# A nanobody on the helix and loops of a DUF6434 domain

The starting design was a 125-residue nanobody, modelled with all three of its CDR loops against a DUF6434 domain-containing protein from Oxalobacteraceae. The target sequence may represent just one domain of that protein. All structures and binding effects described here were computed, not measured, and may be mistaken.

Target sequence: MEFDWHGGIISRHTVVDVHYRNTQNVRRFLLAQCGPQFTFQRDFMAWIRDGAAKTMGDVADEWLRRHRIAR

Starting nanobody: QVQLVESGGGSVQAGGSLRLSCAASGQTDDILIMGWFRQAPGKEREGVAALWVRAGYTYYADSVKGRFTVSLDNAKNTVYLQMNSLKPEDTALYYCAALVRPEIGALRPENYDYWGQGTQVTVSA

Predicted complex (target, then binder):
């Protein structure tokens, strides 16, 4: 059974699979993890789907690393 | 399965300060946002402050901006609410809450999944 990126429950442990989509479900999770400044950008979205093993927690943490929040 | 325990409530005179604590235990890695809420007698519960646990971003109700500060100690899984320049209208039962299911609206109590028991803050004129 494939994970439902439109309606499935996303957590930090949710594995990014080949069916990943930039859905409102994903956006809600990333806004709640990363803050209201989170935005999807083409190069970041390409990294998400690059085939390397990662979870949605890794995705949130990488966004925060790239966009370092001011102290 | 997150447990939240508030402490630090009490009585102070107007202009005083208090610091509330909320110790979180259980599956705390699931927490996305920590919120502080309050309820005065005869009023609906209202959002006071919120903190995005991973990002460190904070958001405040207009009525407390500049007077209240929310912060997090990750090592202790404890969120704090520093309340300065307290006013009699700040008198309320204060609640800590944790948001684990992603929702929009950090000061909306219906979005929060786990709640503490509350701690009373009383500010006398």

Residues are numbered sequentially along each chain, not by an antibody scheme. The nanobody gathered around a target helix spanning R28 to C34. From CDR1, L32 rested against target A32 and Q33, and I33 against target A32. From CDR3, P102 covered target R28 and F29, while I104 met target R28 and L31.

CDR2 held the end of the helix and the loop beyond it. Its W52 hydrogen-bonded to the backbone of target L31 and lay across target A32, G35 and P36, with binder A55 against target C34 and binder Y57 against target P36. Binder R54 formed a salt bridge with target D61 but also lay against the like-charged target R12.

## CDR1 and CDR2 beside target A32 and Q33

The first candidate carried L32->S, replacing the binder leucine that leaned on target A32 and Q33. It came out ahead of the starting design in the prediction and became the current lead. The serine kept the contact with target A32 and hydrogen-bonded to target Q33. Elsewhere, binder W52 gained a hydrogen bond to the backbone of target A32, and binder R54 lost its salt bridge. A small hydroxyl side chain probably suited the glutamine's amide better than a bulky hydrocarbon did.

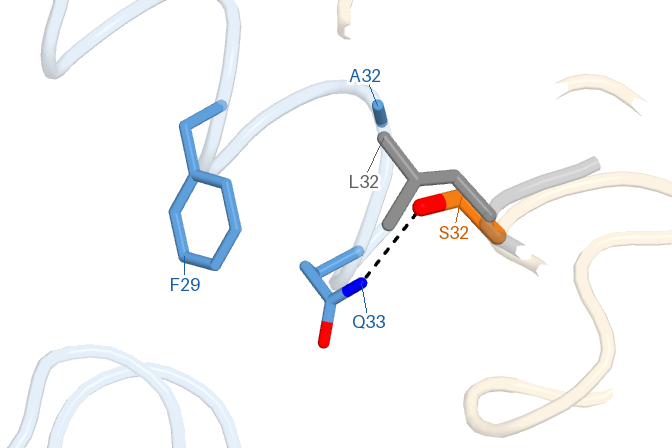
L32->S beside target F29, A32 and Q33, with the old side chain in gray, the new one in orange and target residues in blue. The close-ups each come from a single predicted structure, whose polar contacts are dashed; the description keeps to bonds found in a majority of the models.

In CDR2, R54->N exchanged the arginine lying against target R12 for a short, neutral amide. The predicted effect was strongly negative. The asparagine hydrogen-bonded to target Q33 but no longer reached target R12. Removing the charge repulsion apparently could not make up for the contact that a long side chain had supplied.

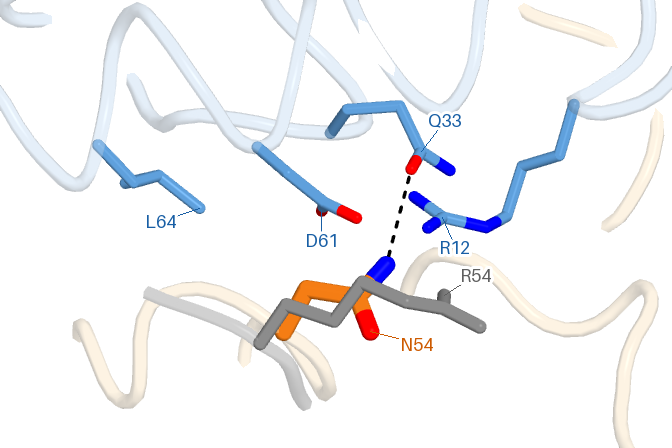
R54->N with target R12, Q33, D61 and L64.

S32->N enlarged the binder serine that touched target A32 and hydrogen-bonded to target Q33. This candidate fell behind the current lead in the prediction. Asparagine preserved both interactions, and binder R54 picked up contact with target Q33. However, binder W52 lost its bond to the target A32 backbone, and both P102 and I104 of the binder came away from target R28. The larger side chain may have disturbed how the nanobody sat on the helix.

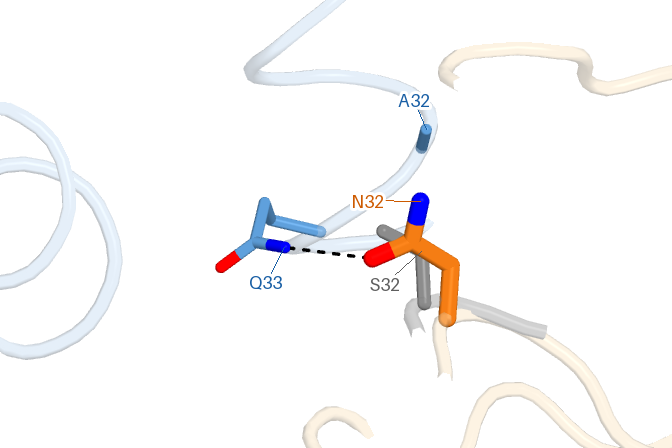
S32->N next to target A32 and Q33.

Next door, I33->V removed a carbon from a binder residue that only grazed target A32 in the current lead. The predicted effect was negative. Valine grazed the same alanine, so the contacts offered little explanation. The shape of isoleucine may have mattered for supporting the binder's own loops.

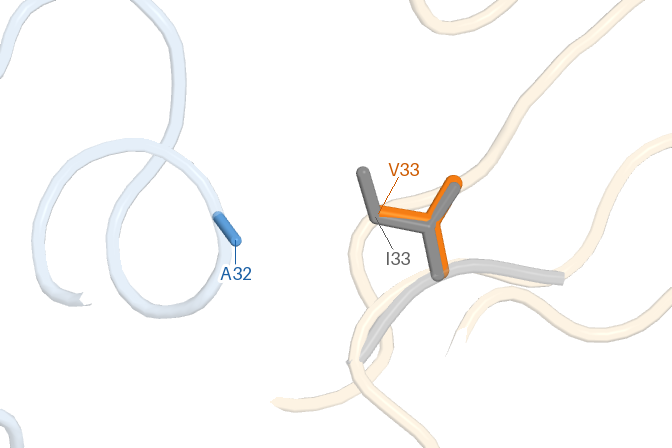
I33->V near target A32.

## Target R28, F29 and R12, on either side of A32

In CDR3, P102->I replaced the proline that covered target R28 and F29. The candidate came out far behind in the prediction, although isoleucine touched the same target residues. Proline's ring restrains the backbone, and it may have held the loop in a shape that hydrophobic bulk alone could not maintain.

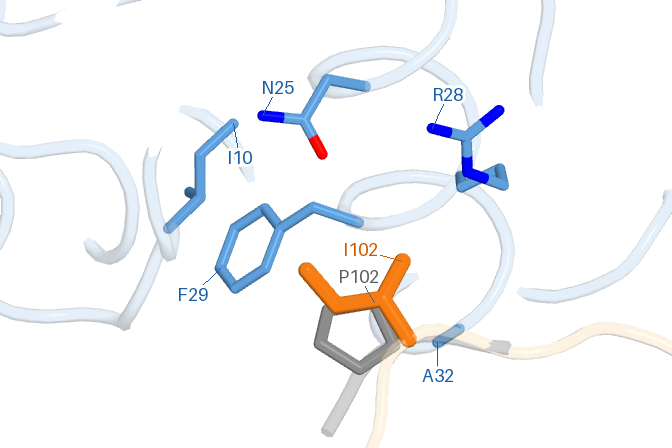
P102->I among target I10, N25, R28, F29 and A32.

R54->Y put an aromatic ring in place of the binder arginine adjoining target R12. Here the predicted effect was positive, and the candidate, carrying both S32 and Y54, became the current lead. The tyrosine lay against target R12 and Q33, and its backbone hydrogen-bonded to the backbone of target R71. Binder I33 also settled against target A32. Tyrosine plausibly kept the reach that asparagine had lacked while removing the repulsion, and aromatic rings generally make good partners for arginine.

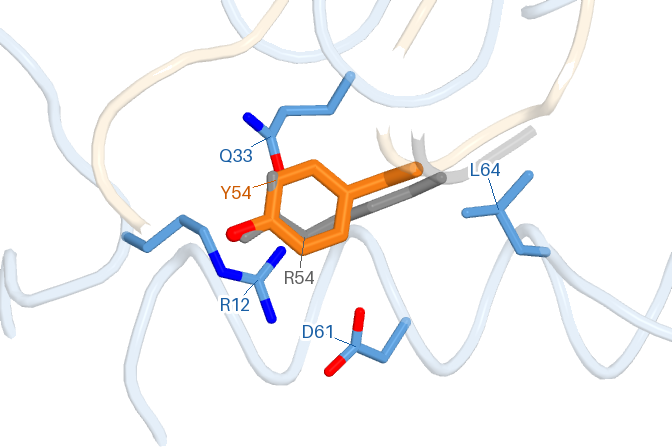
R54->Y with target R12, Q33, D61 and L64.

With P102->T, the binder proline over target R28 and F29 gave way to a small, branched polar residue. The prediction put this candidate far behind. Threonine retained both contacts, but binder I104 lost touch with target L31. As with isoleucine, the likely cost lay in the conformation of CDR3.

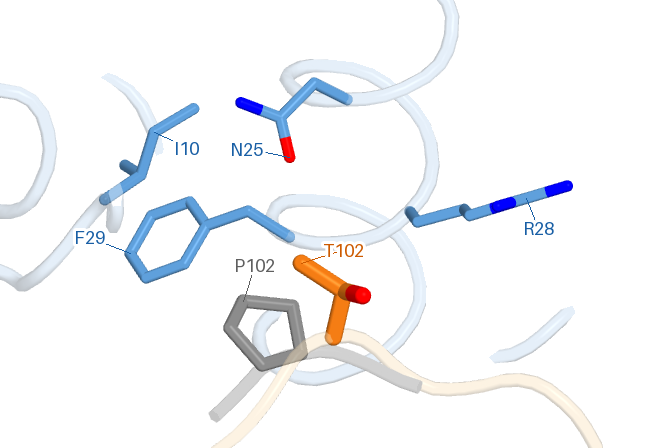
P102->T near target I10, N25, R28 and F29.

I33->L moved the branch point of the binder side chain that now rested on target A32. Its predicted effect was strongly negative. Leucine still met the alanine, so no lost contact accounted for the result. Taken with valine, it suggested that this position needed both the length and the branching of isoleucine.

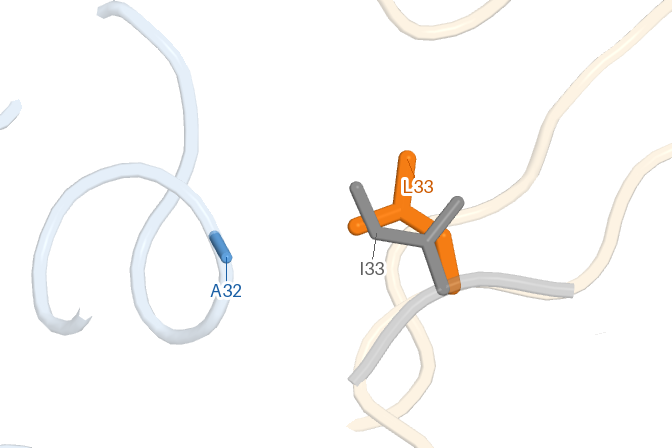
I33->L beside target A32.

## The helix face and the flanking loops

W52->N removed the binder tryptophan that hydrogen-bonded to the target L31 backbone and spanned target A32, G35 and P36. The candidate came out far behind in the prediction. No reliable binding arrangement emerged, so new contacts could not be assigned. Asparagine can donate a hydrogen bond, but it presumably could not replace a broad, flat ring over a surface where small residues left the backbone accessible.

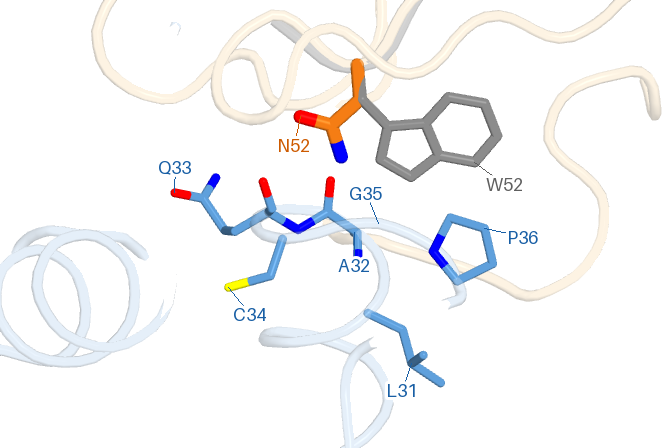
W52->N laid onto the earlier design's pose, with target L31, A32, Q33, C34, G35 and P36.

I104->V shortened the CDR3 residue in contact with target R28 and L31. The predicted effect was about neutral, and the current lead kept its isoleucine. Valine only brushed those target residues, which suggested that close contact here contributed little.

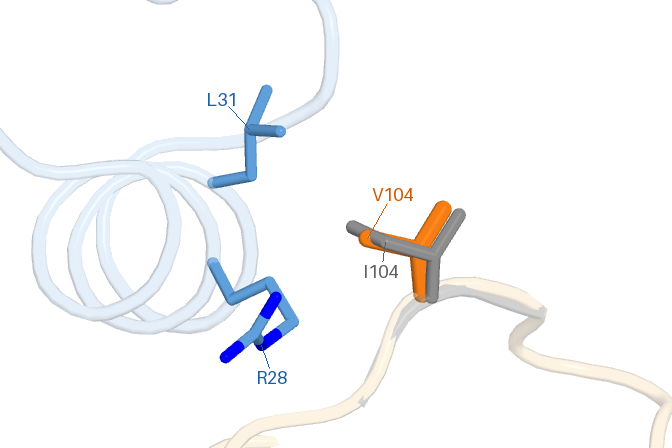
I104->V beside target R28 and L31.

Y54->L substituted an aliphatic side chain for the binder tyrosine that met target R12 and Q33 and made a backbone bond to target R71. The prediction placed it far behind the current lead. Leucine touched target Q33, A60 and L64, but the interactions with target R12 and R71 were gone, and binder I33 loosened from target A32. Like asparagine, leucine missed target R12, supporting the inference that reaching this arginine mattered more than general hydrophobicity.

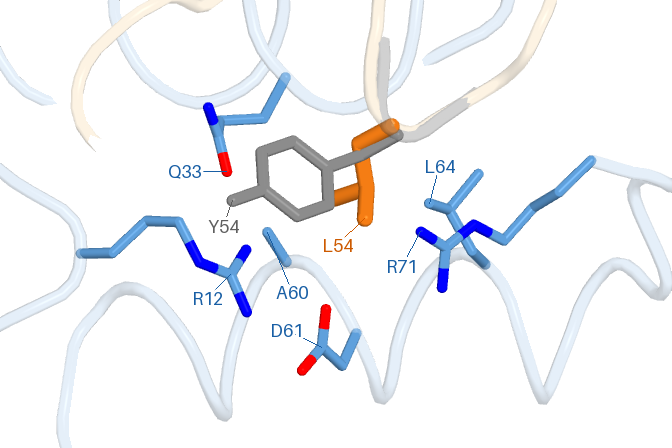
Y54->L among target R12, Q33, A60, D61, L64 and R71.

At the edge of CDR1, D30->H replaced an aspartate that had only marginal contact with target H13. The predicted effect was negative. The new histidine did lie against target H13, but binder I33 lost its hold on target A32. The peripheral gain may have come at the expense of the fit against the helix.

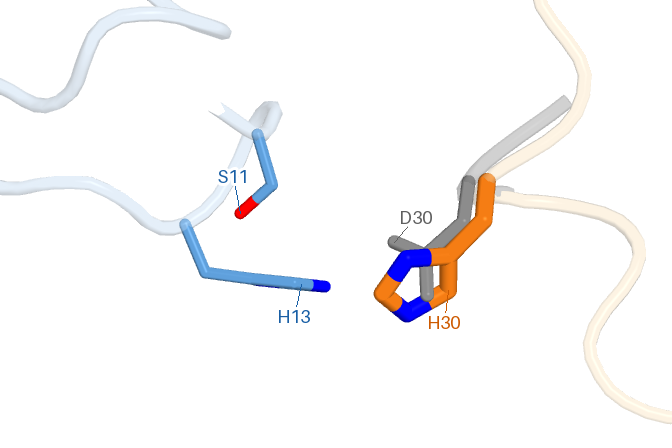
D30->H near target S11 and H13.

The neighbouring change, I31->L, altered a binder residue that scarcely reached target Q33. It left the candidate far behind in the prediction. Leucine was just as peripheral, yet binder I33 lost contact with target A32 and binder I104 with target R28. These indirect losses suggested that the isoleucine helped organize the binding loops.

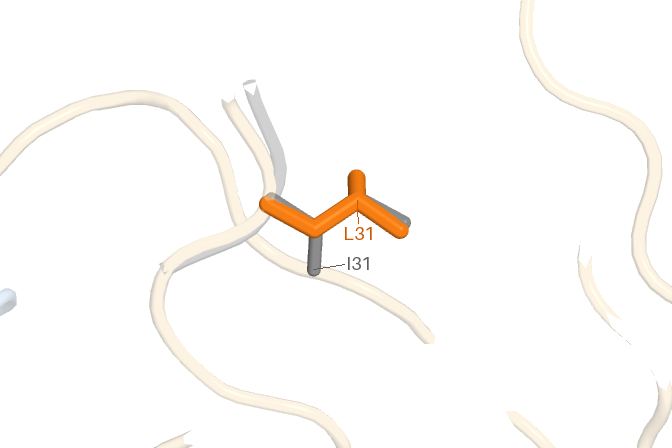
I31->L, with no target residue close enough to be drawn.

## CDR3 at target R28 and CDR2 at the end of the helix

P102->F introduced a large aromatic side chain where the binder proline met target R28 and F29. The predicted effect was strongly negative. Phenylalanine touched target R28 and A32 but not target F29, and binder I104 parted from both target R28 and L31. Extra bulk, added to the loss of proline's restraint, probably displaced the loop.

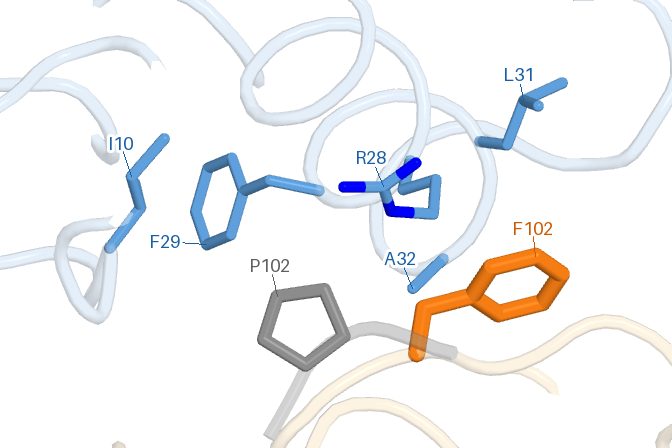
P102->F among target I10, R28, F29, L31 and A32.

A55->M lengthened the binder alanine that sat against target C34. This candidate came out far behind in the prediction, and its placement on the target was too uncertain to interpret. The likeliest reason was that the end of the helix left room for little more than a methyl group.

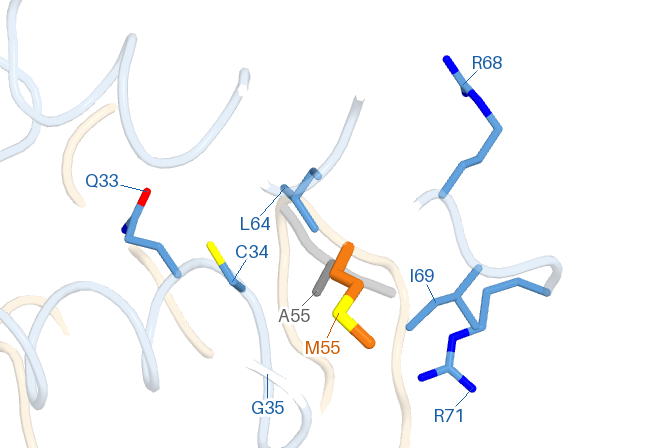
A55->M with target Q33, C34, G35, L64, R68, I69 and R71.

A55->L offered a shorter, branched alternative to methionine in place of the same alanine beside target C34. Again the predicted effect was strongly negative, with no dependable model of the complex. The similar result for flexible and branched side chains pointed to size as the limitation.

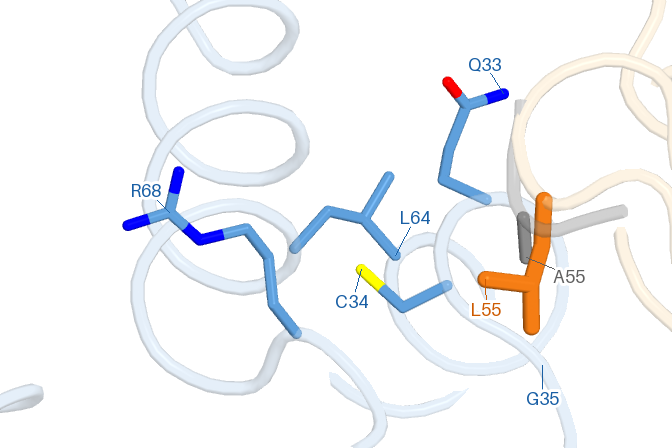
A55->L with target Q33, C34, G35, L64 and R68.

P102->N placed an amide at the binder position covering target R28 and F29. It came out behind in the prediction, though less severely than the other replacements of this proline. Asparagine touched target I10 and F29, hydrogen-bonded to target N25 and made a backbone hydrogen bond with target R28. These polar interactions may have partly repaid the loss of the ring.

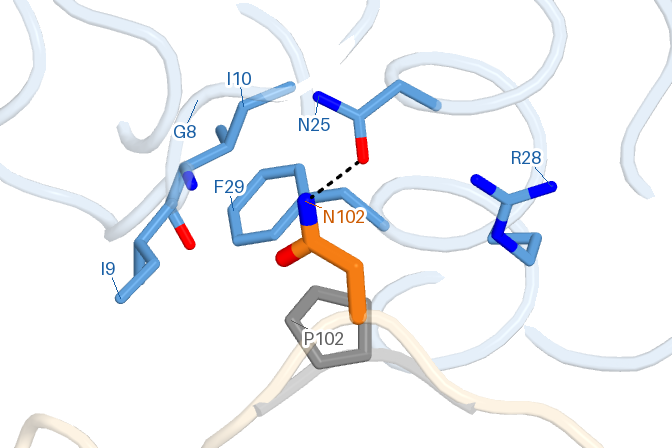
P102->N among target G8, I9, I10, N25, R28 and F29.

In CDR2, Y57->R exchanged the tyrosine resting on target P36 for a flexible, charged side chain. The predicted effect was strongly negative. Arginine lay against target Q37 and hydrogen-bonded to it, abandoning target P36, while binder I33 lost contact with target A32. Aromatic faces stack well on proline rings, and the new hydrogen bond was apparently a poor substitute.

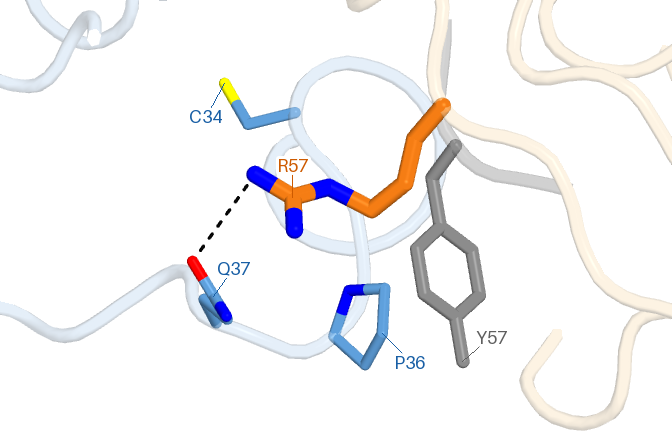
Y57->R beside target C34, P36 and Q37.

G56->N added a side chain at a binder position with no consistent target contact. The candidate came out about level in the prediction, and the change was not kept. Asparagine found no steady partner either. It tolerates many of the backbone conformations adopted by glycine, which may explain the small effect.

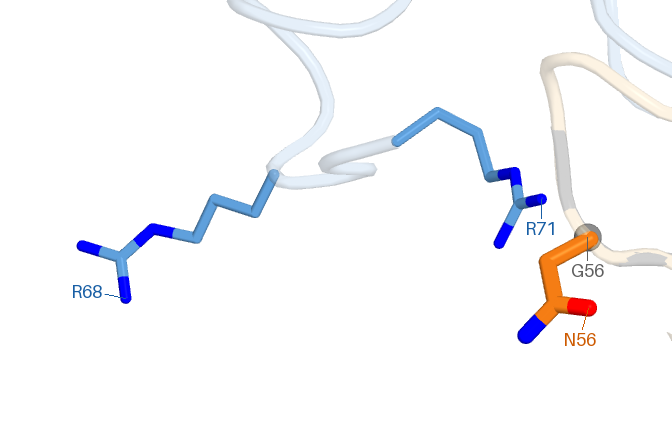
G56->N near target R68 and R71.

## The assembled interface

The best design overall carried L32->S + R54->Y and came out far ahead of the starting nanobody in the prediction.

Final nanobody: QVQLVESGGGSVQAGGSLRLSCAASGQTDDISIMGWFRQAPGKEREGVAALWVYAGYTYYADSVKGRFTVSLDNAKNTVYLQMNSLKPEDTALYYCAALVRPEIGALRPENYDYWGQGTQVTVSA

Its interface was modelled with confidence. The original contacts of binder I33, W52, A55, Y57, P102 and I104 remained, alongside those of the new serine and tyrosine. Binder D29, which was never varied, also hydrogen-bonded to target H13.

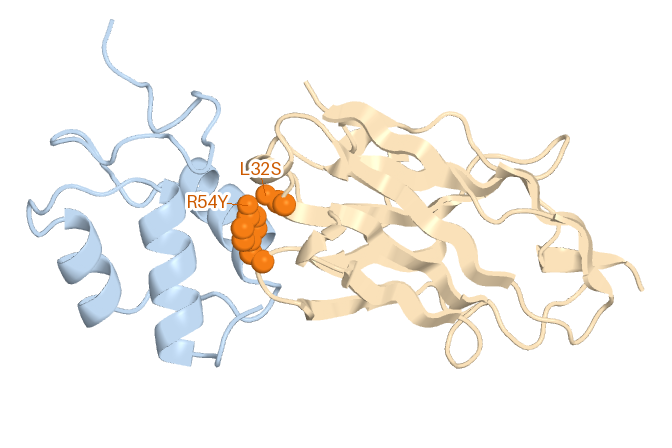
The whole final complex, with the target in pale blue, the binder in pale orange and the side chains that differ from the start as orange spheres.

## What the target surface favored

The predictions favored a close fit along the target helix from R28 to C34 and over the adjoining G35 and P36. Aromatic side chains carried much of that interface and its flank: tryptophan at binder position 52 across the end of the helix, tyrosine at 57 on target P36, and tyrosine at 54, long enough to reach target R12 without bringing a positive charge. Small residues were favored close to the helix, with serine at binder position 32 to hydrogen-bond to target Q33 and alanine at 55 against target C34.

Shape appeared to matter as much as contact. The predictions preferred proline at binder position 102, over target R28 and F29, and isoleucine at 31 and 33, where even conservative changes were costly. Binder position 104 tolerated valine and 56 tolerated asparagine, without gain. The predictions argued against adding bulk at binder positions 32 and 55, giving up the aromatic rings or the proline, and accepting a new contact at the rim, as histidine at binder position 30 made, at the price of a looser fit on the helix.